Substitutions in a minibinder against a DUF1643 domain-containing protein

The target was a DUF1643 domain-containing protein from the Terrabacteria group.

Target sequence: MNNKITGARIPYPKGEEPNLSIPETYNEYYRILLGRIGTNPLVTVCMNPSTANEKYSDKTANRIINVSKKLGYDGWVIVNVYPERATKAIDLDAFNPDLSELNVQSVKNFLLDNGFKEVWGAWGNQNIHP

Starting binder sequence: MENKPYIVRLKSKKLGKPSPDAYMELSPGGLPVSFFIKLEDSEDLFNVLLQALKIAFKLMKLKDPKEREEYLKELEKKGEIEIEEIN

Here is the predicted structure of the unmutated complex.
């Protein structure tokens, strides 16, 4: 049954498999960065990572990938406000300084080291739970 | 507010004014829908991103649209944002 991770395993579109993942391999607790970096990727900020990892996508990631292709970006990157996966309970009223600090610093370094000049974010709850 | 979505422009501290390419789109009730931030300086970009997220979190925590409106007007009074209707 669906007592670990919800939903079916969703493939990445061909040629859009990630080449960037922090952590490098899947764990069930958190994700900091996921993407396919190019010269000018679409950098998207989400609230929490859903189920997507280095091997399997999810609905949100594939939507972002499709938007990146439609708008002419040569890659896609998802960063998150909170690194904890959406399947974990998160108190949005409280700041979690330990893992959140690592996440914030990682996102900052990512943007600065690559000289990226734009980010996009979308809010919604359709991908929270079936 | 009206039944139309609207935009709040975000202030770049480095520029000292709102940027036309840094904004959040809000629902008519003042809930965040999306944001886009494009700035030539990546550190400025990150700082404005943090500001956008702070505002979005506050708006999501405020359950009353009137409280969201009051919060946004307070930010505009401080010069941190500029509220615009989408035409």
């Amino acid at each position: 049954m669906n007592n670990k991770i919800t939903g079916a395993r969703i493939p990445y579109p061909k040629g859009e498999e990630p080449n960037l993942s922090i952590p490098e391999t899947y764990n069930e607790y958190y994700r900091i960065l996921l993407g396919r970096i190019g010269t000018n990727p679409l950098v998207t900020v989400c609230m929490n990572p859903s189920t997507a990892n280095e091997k399997y996508s999810d609905k949100t990631a594939n939507r972002i990938i499709n938007v990146s292709k439609k708008l002419g970006y040569d890659g896609w990157v998802i960063v998150n406000v909170y690194p904890e996966r959406a399947t974990k309970a998160i108190d949005l009223d409280a700041f979690n300084p330990d893992l959140s600090e690592l996440n914030v610093q990682s996102v900052k370094n990512f943007l600065l080291d690559n000289g990226f000049k734009e980010v996009w974010g979308a809010w919604g709850n359709q991908n929270i739970h079936p | 507010m009206e039944n139309k979505p609207y935009i709040v422009r975000l202030k770049s501290k480095k520029l000292g004014k709102p940027s036309p390419d840094a904004y959040m789109e809000l629902s008519p009730g003042g809930l965040p829908v999306s944001f886009f931030i494009k700035l030539e300086d990546s550190e400025d970009l990150f700082n404005v991103l943090l500001q956008a997220l702070k505002i979005a979190f506050k708006l999501m925590k405020l359950k009353d649209p009137k409280e969201r409106e009051e919060y946004l007007k307070e930010l505009e009074k401080k010069g941190e944002i500029e509220i615009e209707e989408i035409n």

All structures and outcomes described here were computed, and none was measured in an experiment.

Step 1. With K61Y, predicted binding was essentially unchanged, so the starting design remained the parent. Neither lysine nor tyrosine at this helical position of the binder made lasting contact with the target. Elsewhere, binder Phe46 lost touch with target Val104, at no evident cost.

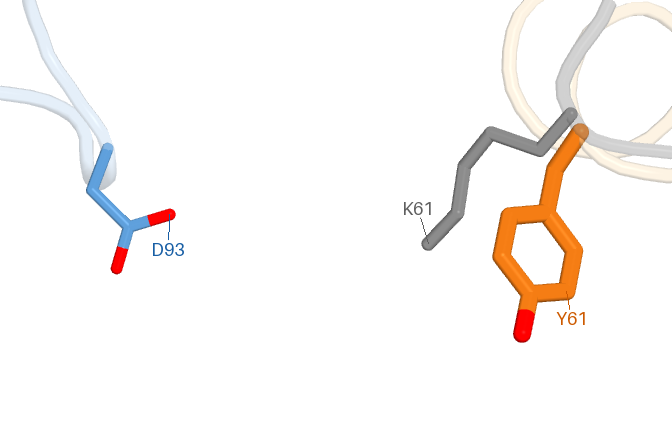
K61Y near target Asp93, with the old side chain in gray, the new one in orange and target residues in blue. Only one of the repeated predictions is pictured each time, with dashes for its possible hydrogen bonds; some don't hold up in repeat predictions, and the text doesn't count them.

Step 2. F36L/F46Q greatly reduced predicted binding and was dropped. In the parent, Phe36 on the binder's strand lay against target Glu118 and Trp120, while helical Phe46 covered target Val104, Lys108 and Leu111. The variant could not be placed reliably on the target. Polar glutamine may have suited that largely greasy patch poorly, but the two substitutions were not separated.

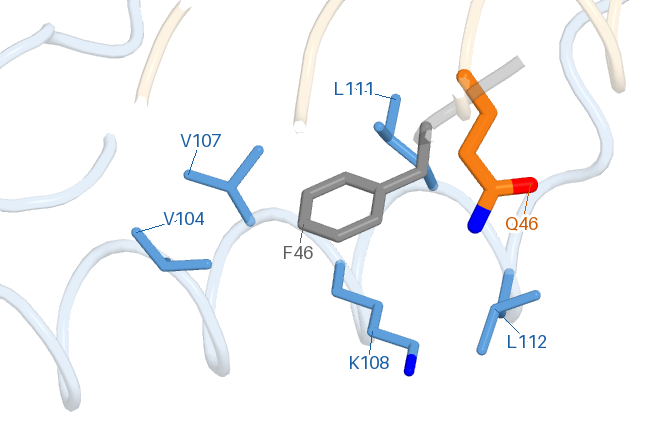
F46Q with target Val104, Lys108, Leu111 and Leu112.

Step 3. F35Y/F57Y sharply reduced predicted binding and was discarded. On the binder's strand, Tyr35 kept the backbone hydrogen bond to target Gly121 and the contact with Val45, but lost Trp120 and Trp123. On the helix, Tyr57 exchanged target Met47 and Val81 for Leu92, keeping Tyr82. Either added hydroxyl could have been awkward in these nonpolar surroundings.

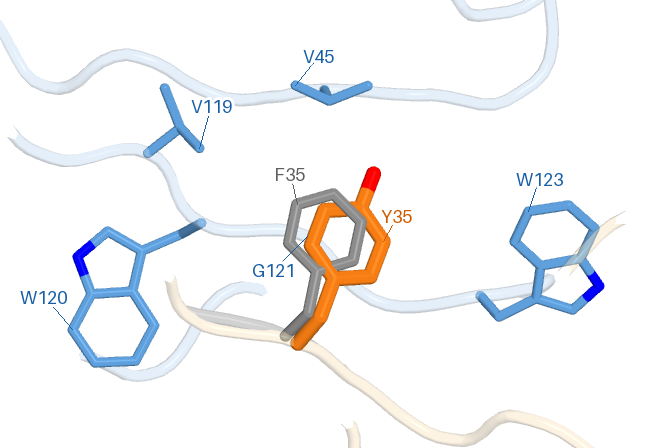
F35Y with target Val45, Trp120, Gly121 and Trp123.

Step 4. F57I left predicted binding about unchanged, and the parent stayed. Binder Phe57 had rested against target Met47, Val81 and Tyr82, whereas isoleucine only grazed the latter two. A smaller hydrophobic side chain apparently sufficed here.

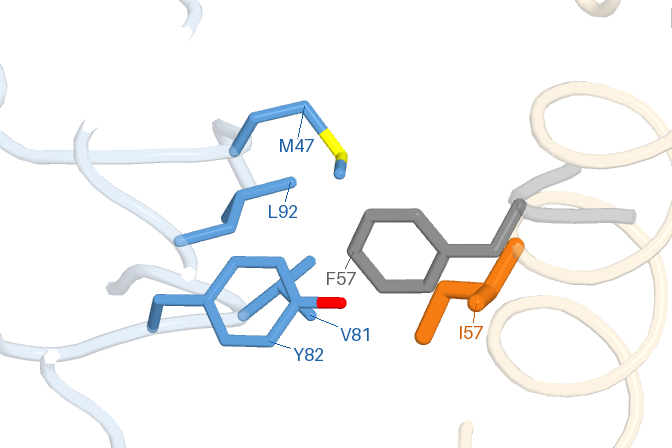
F57I with target Met47, Val81, Tyr82 and Leu92.

Step 5. Predicted binding was reduced by L53F, which was not kept. Leu53, in the binder's helix, had touched target Val81 and Trp123. Phenylalanine kept Val81 and reached Val45 and Asn80 but left Trp123, and binder Glu43 and Leu45 lost contact with target Leu112 and Glu118, respectively. The rigid ring may have shifted how the helix sat.

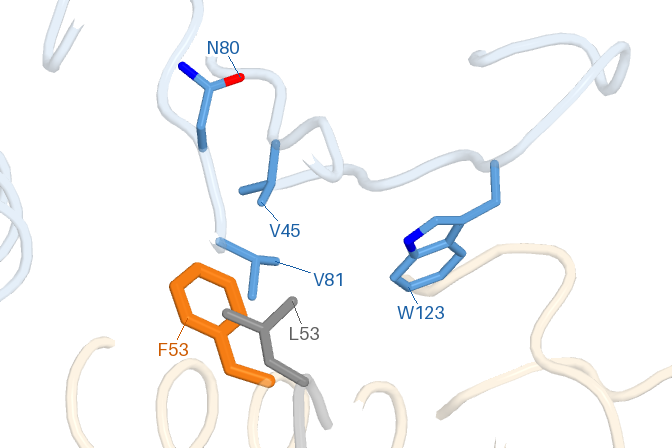
L53F with target Val45, Asn80, Val81 and Trp123.

Step 6. L45Q/K61T reduced predicted binding severely and was dropped. Binder Leu45 had nestled between Leu111 on the target's helix and the stretch from Lys117 to Val119, and the variant yielded no trustworthy arrangement of the complex. Since binder Lys61 had no stable contact to lose, the polar glutamine was the likelier cause, though it was not tested alone.

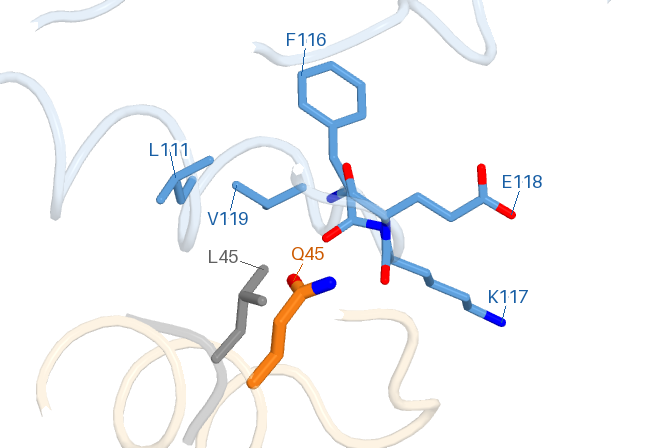
L45Q with target Leu111, Lys117, Glu118 and Val119.

Step 7. F46S brought a large reduction in predicted binding and was rejected. Serine touched only target Leu112, giving up the binder ring's contacts with Val104, Lys108 and Leu111. Binder Leu49 and Leu50 picked up target Leu111 and Val104, but binder Phe35 and Ile37 lost their side-chain contacts with target Trp120 and Val119. Hydrophobic bulk at position 46 seemed to steady the wider interface.

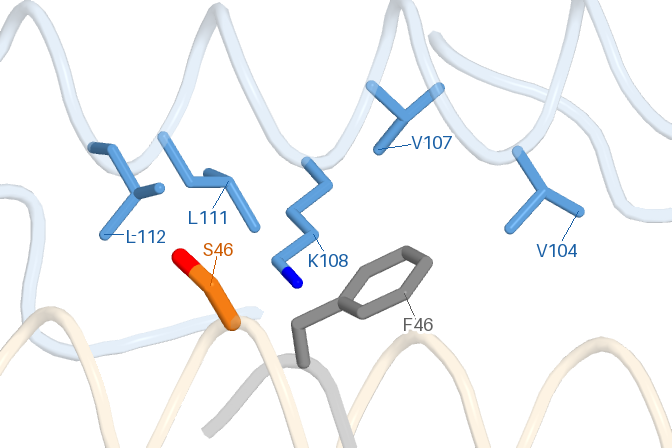
F46S with target Val104, Lys108, Leu111 and Leu112.

Step 8. After L39F/L53M, predicted binding was roughly unchanged, and the parent was retained. Binder loop residue 39 still hydrogen-bonded to target Lys117 through the backbone, which needs no particular side chain. Binder Met53 kept target Val81 but not Trp123. Phenylalanine had also lost Trp123, so methionine's flexibility may explain why it was better tolerated.

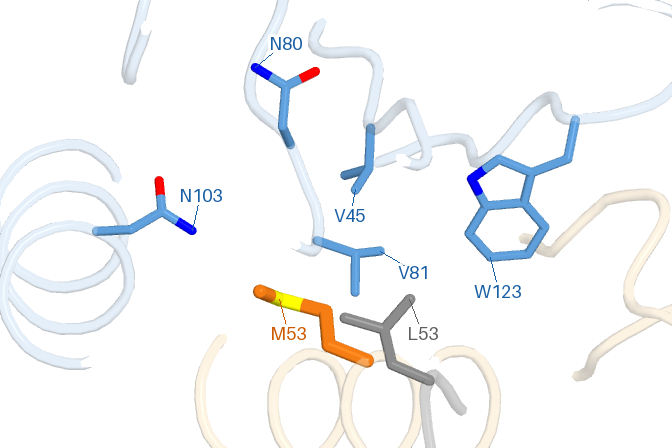
L53M with target Val45, Asn80, Val81 and Trp123.

Step 9. F35Y/F36G reduced predicted binding and was set aside. This time binder Tyr35 retained target Trp120, Gly121 and Trp123, and hydrogen-bonded to the backbone of Val45 in place of the earlier nonpolar contact. Binder Gly36 lost target Glu118 and only brushed Val119 and Trp120. Glycine tends to loosen strands, but either substitution could have been responsible.

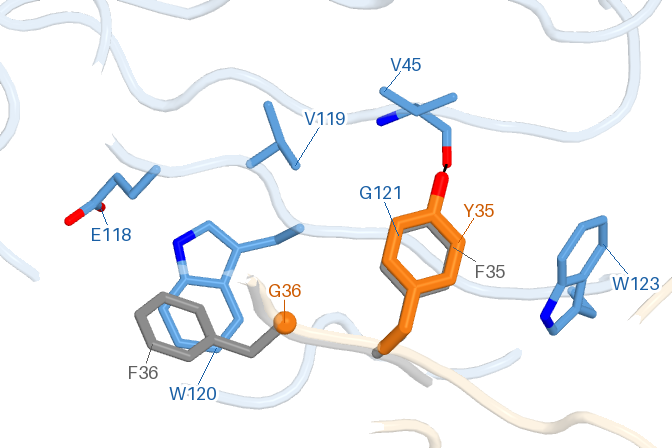
F35Y/F36G with target Val45, Glu118, Trp120, Gly121 and Trp123.

Step 10. With E43W/F57W, predicted binding was reduced, and the parent stayed. In the binder's helix, Trp43 added target Lys108 to the Leu112 contact that glutamate had made. Trp57 left target Met47 and Val81 and merely skimmed Tyr82 and Phe95. Its larger ring may not have fitted, although the pair obscured each substitution's share.

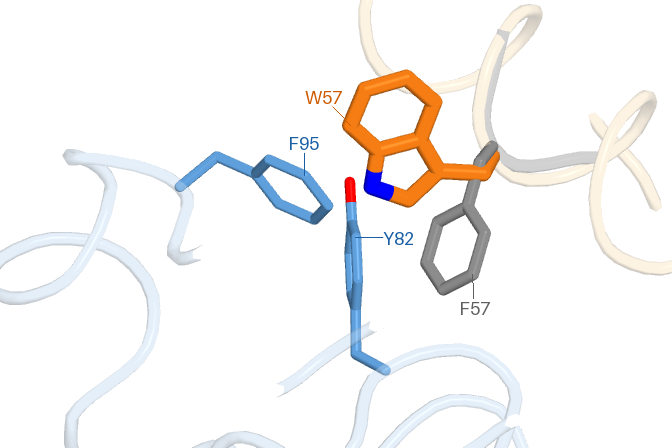
F57W with target Tyr82 and Phe95, the old binder overlaid on the new pose.

Step 11. L39A/A56G improved predicted binding, and this design became the parent. Binder Ala39 preserved the backbone bond to target Lys117, while helical Gly56 had only a faint contact with target Trp123, where alanine had sat against it. Binder Met24 now reached Trp123, and binder Ser42 gained a hydrogen bond to the target's Leu111 backbone, although the salt bridge from binder Glu40 to Lys117 disappeared. Smaller side chains perhaps let the binder settle differently, but neither substitution could be credited alone.

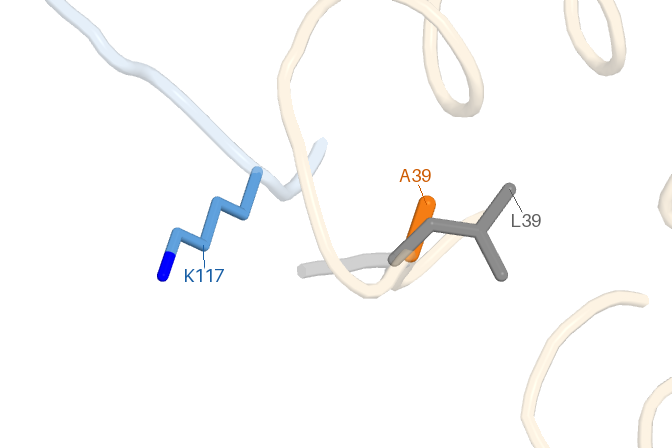
L39A with target Lys117.

Step 12. F36V improved predicted binding and was carried forward into the parent. Binder Val36 stayed against target Trp120 and gave up phenylalanine's contact with Glu118, so the contacts did not explain the gain. Valine's branched side chain favors strands, and it may have steadied the binder strand that paired with the target.

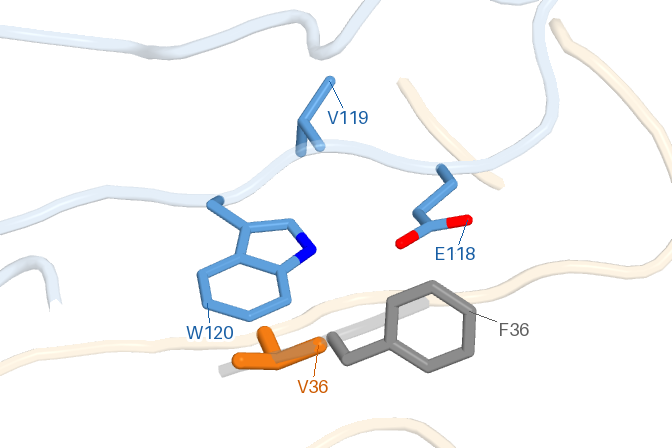
F36V with target Glu118, Val119 and Trp120.

Step 13. P32M reduced predicted binding and was not adopted. Both proline and methionine in this binder loop touched target Trp123, leaving no obvious cause among the contacts. Proline's rigidity may have helped position binder Val33 for its backbone bond to that tryptophan.

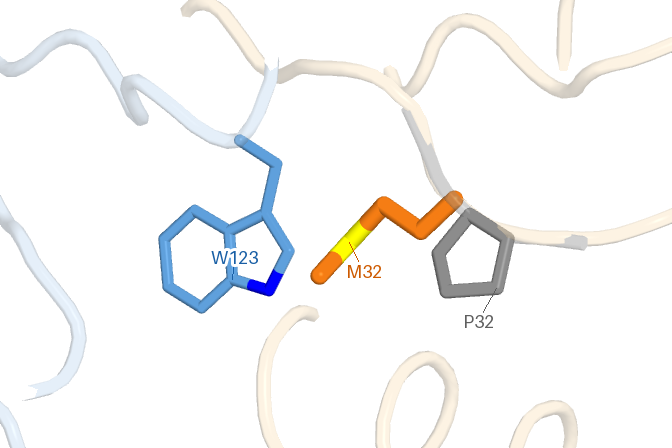
P32M with target Trp123.

Step 14. Predicted binding was reduced with F35I, so the parent stood. Binder Ile35 kept the backbone bond to target Gly121 and the contact with Trp123, but no longer lay against Val45, Trp120 or Gly121. Glycine leaves room for a flat ring, and isoleucine probably could not fill that space.

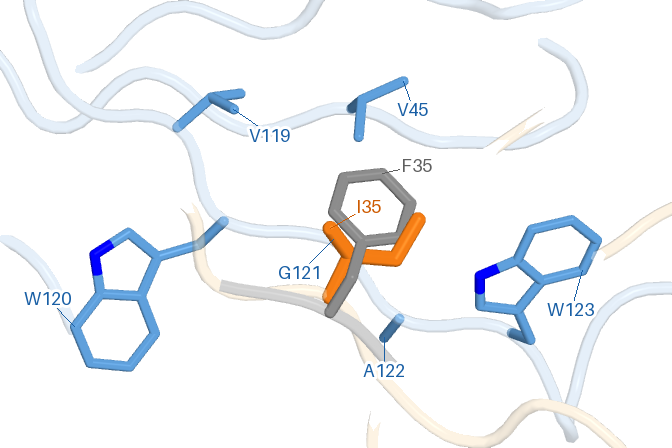
F35I with target Val45, Trp120, Gly121 and Trp123.

Step 15. L45S reduced predicted binding and was discarded. Binder Ser45 still touched target Lys117 and made a hydrogen bond to its backbone, but lost Leu111, Glu118 and Val119. Nearby, binder Ser42 lost its backbone bonds to target Leu111 and Phe116, and binder Ile37 its side-chain contact with Val119. A new polar bond apparently could not replace leucine's hydrophobic fit.

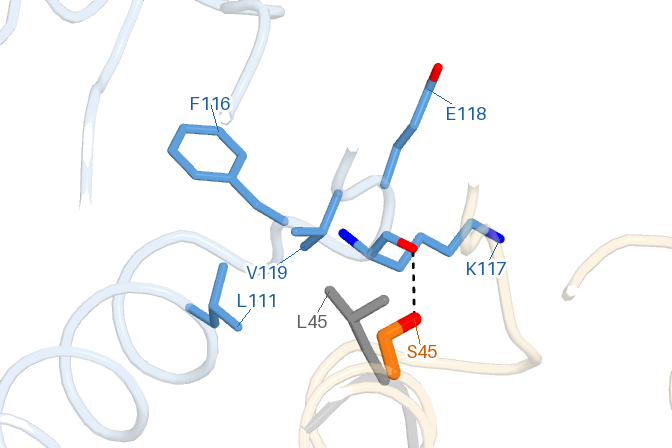
L45S with target Leu111, Phe116, Lys117 and Val119.

Step 16. F46I/K61L left predicted binding practically unchanged and did not replace the parent. Binder Ile46 held target Lys108 and Leu111, as phenylalanine had, and added Leu112. Binder Leu61 had no persistent contact, where lysine had lightly touched target Phe95. Set beside serine's result, this suggested that position 46 needed hydrophobic bulk, though not necessarily a ring.

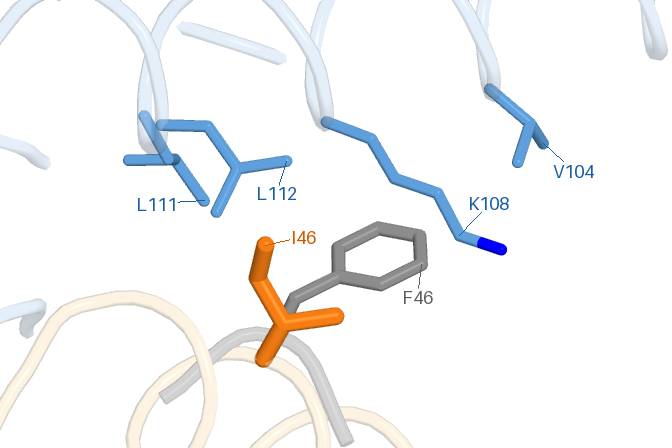
F46I with target Lys108, Leu111 and Leu112.

Step 17. F35V/V36G strongly reduced predicted binding and was rejected. Binder Val35 remained bonded to target Gly121 and in contact with Trp123, but lost Val45 and Trp120, while binder Gly36 scarcely reached Trp120. Binder Leu49 and Met60 also parted from target Val45 and Trp123, respectively. Backbone pairing seemed insufficient with both side chains cut back.

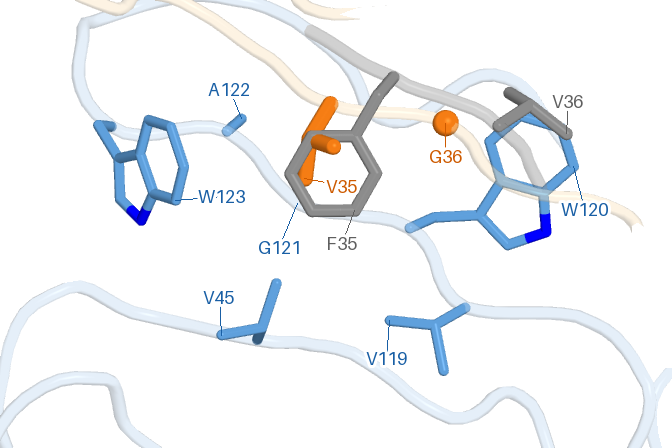
F35V/V36G with target Val45, Trp120, Gly121 and Trp123.

Step 18. With M60F/K61I, predicted binding was about unchanged, and the parent was kept. Phe60 on the binder's helix met target Trp123 as methionine had, and binder Ile61 lost lysine's marginal contact with target Phe95. Extra hydrophobicity here offered no apparent benefit.

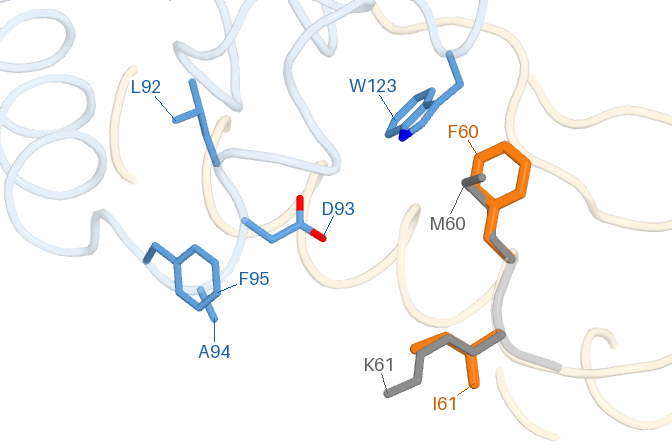
M60F/K61I with target Leu92, Phe95 and Trp123.

The best design overall came from step 12 and carried F36V/L39A/A56G. Its predicted binding was greatly improved over the start, and its interface was modelled with confidence.

Final binder sequence: MENKPYIVRLKSKKLGKPSPDAYMELSPGGLPVSFVIKAEDSEDLFNVLLQALKIGFKLMKLKDPKEREEYLKELEKKGEIEIEEIN

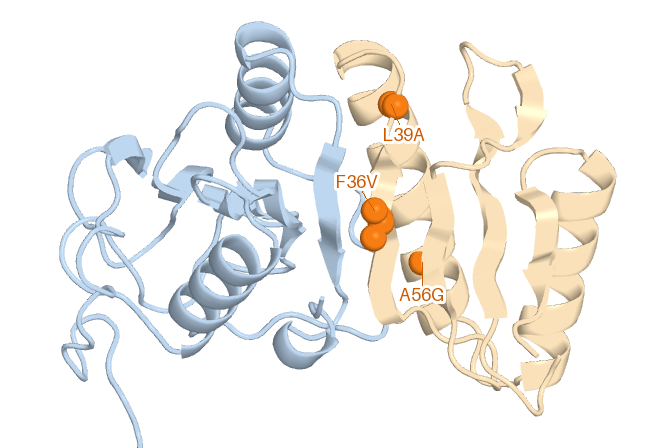
The final complex, with the target in pale blue, the binder in pale orange and side chains that differ from the start as orange spheres.

The predictions favored a binder that paired its backbone with the target's strand, through binder Val33, Phe35, Ile37 and Ala39 to target Trp123, Gly121, Val119 and Lys117. Phenylalanine suited binder position 35, over target Val45 and Gly121, while valine outdid phenylalanine at 36, beside target Trp120. Proline was preferred to methionine at 32, and small residues at 39 and 56 were favored as a pair.

On the binder's helix, the predictions favored leucine at 45 and phenylalanine or isoleucine at 46, both against target Leu111, with Ser42 bonded to the target's backbone nearby. Around target Val81, leucine or methionine served at binder position 53, and phenylalanine or isoleucine at 57. Position 61 appeared to contribute little. The choices to avoid were polar residues at 45 or 46, a smaller side chain at 35 and phenylalanine at 53. Tyrosine at 35, glycine at 36 and larger rings at 57 also looked unfavorable, though they were seen only in combinations.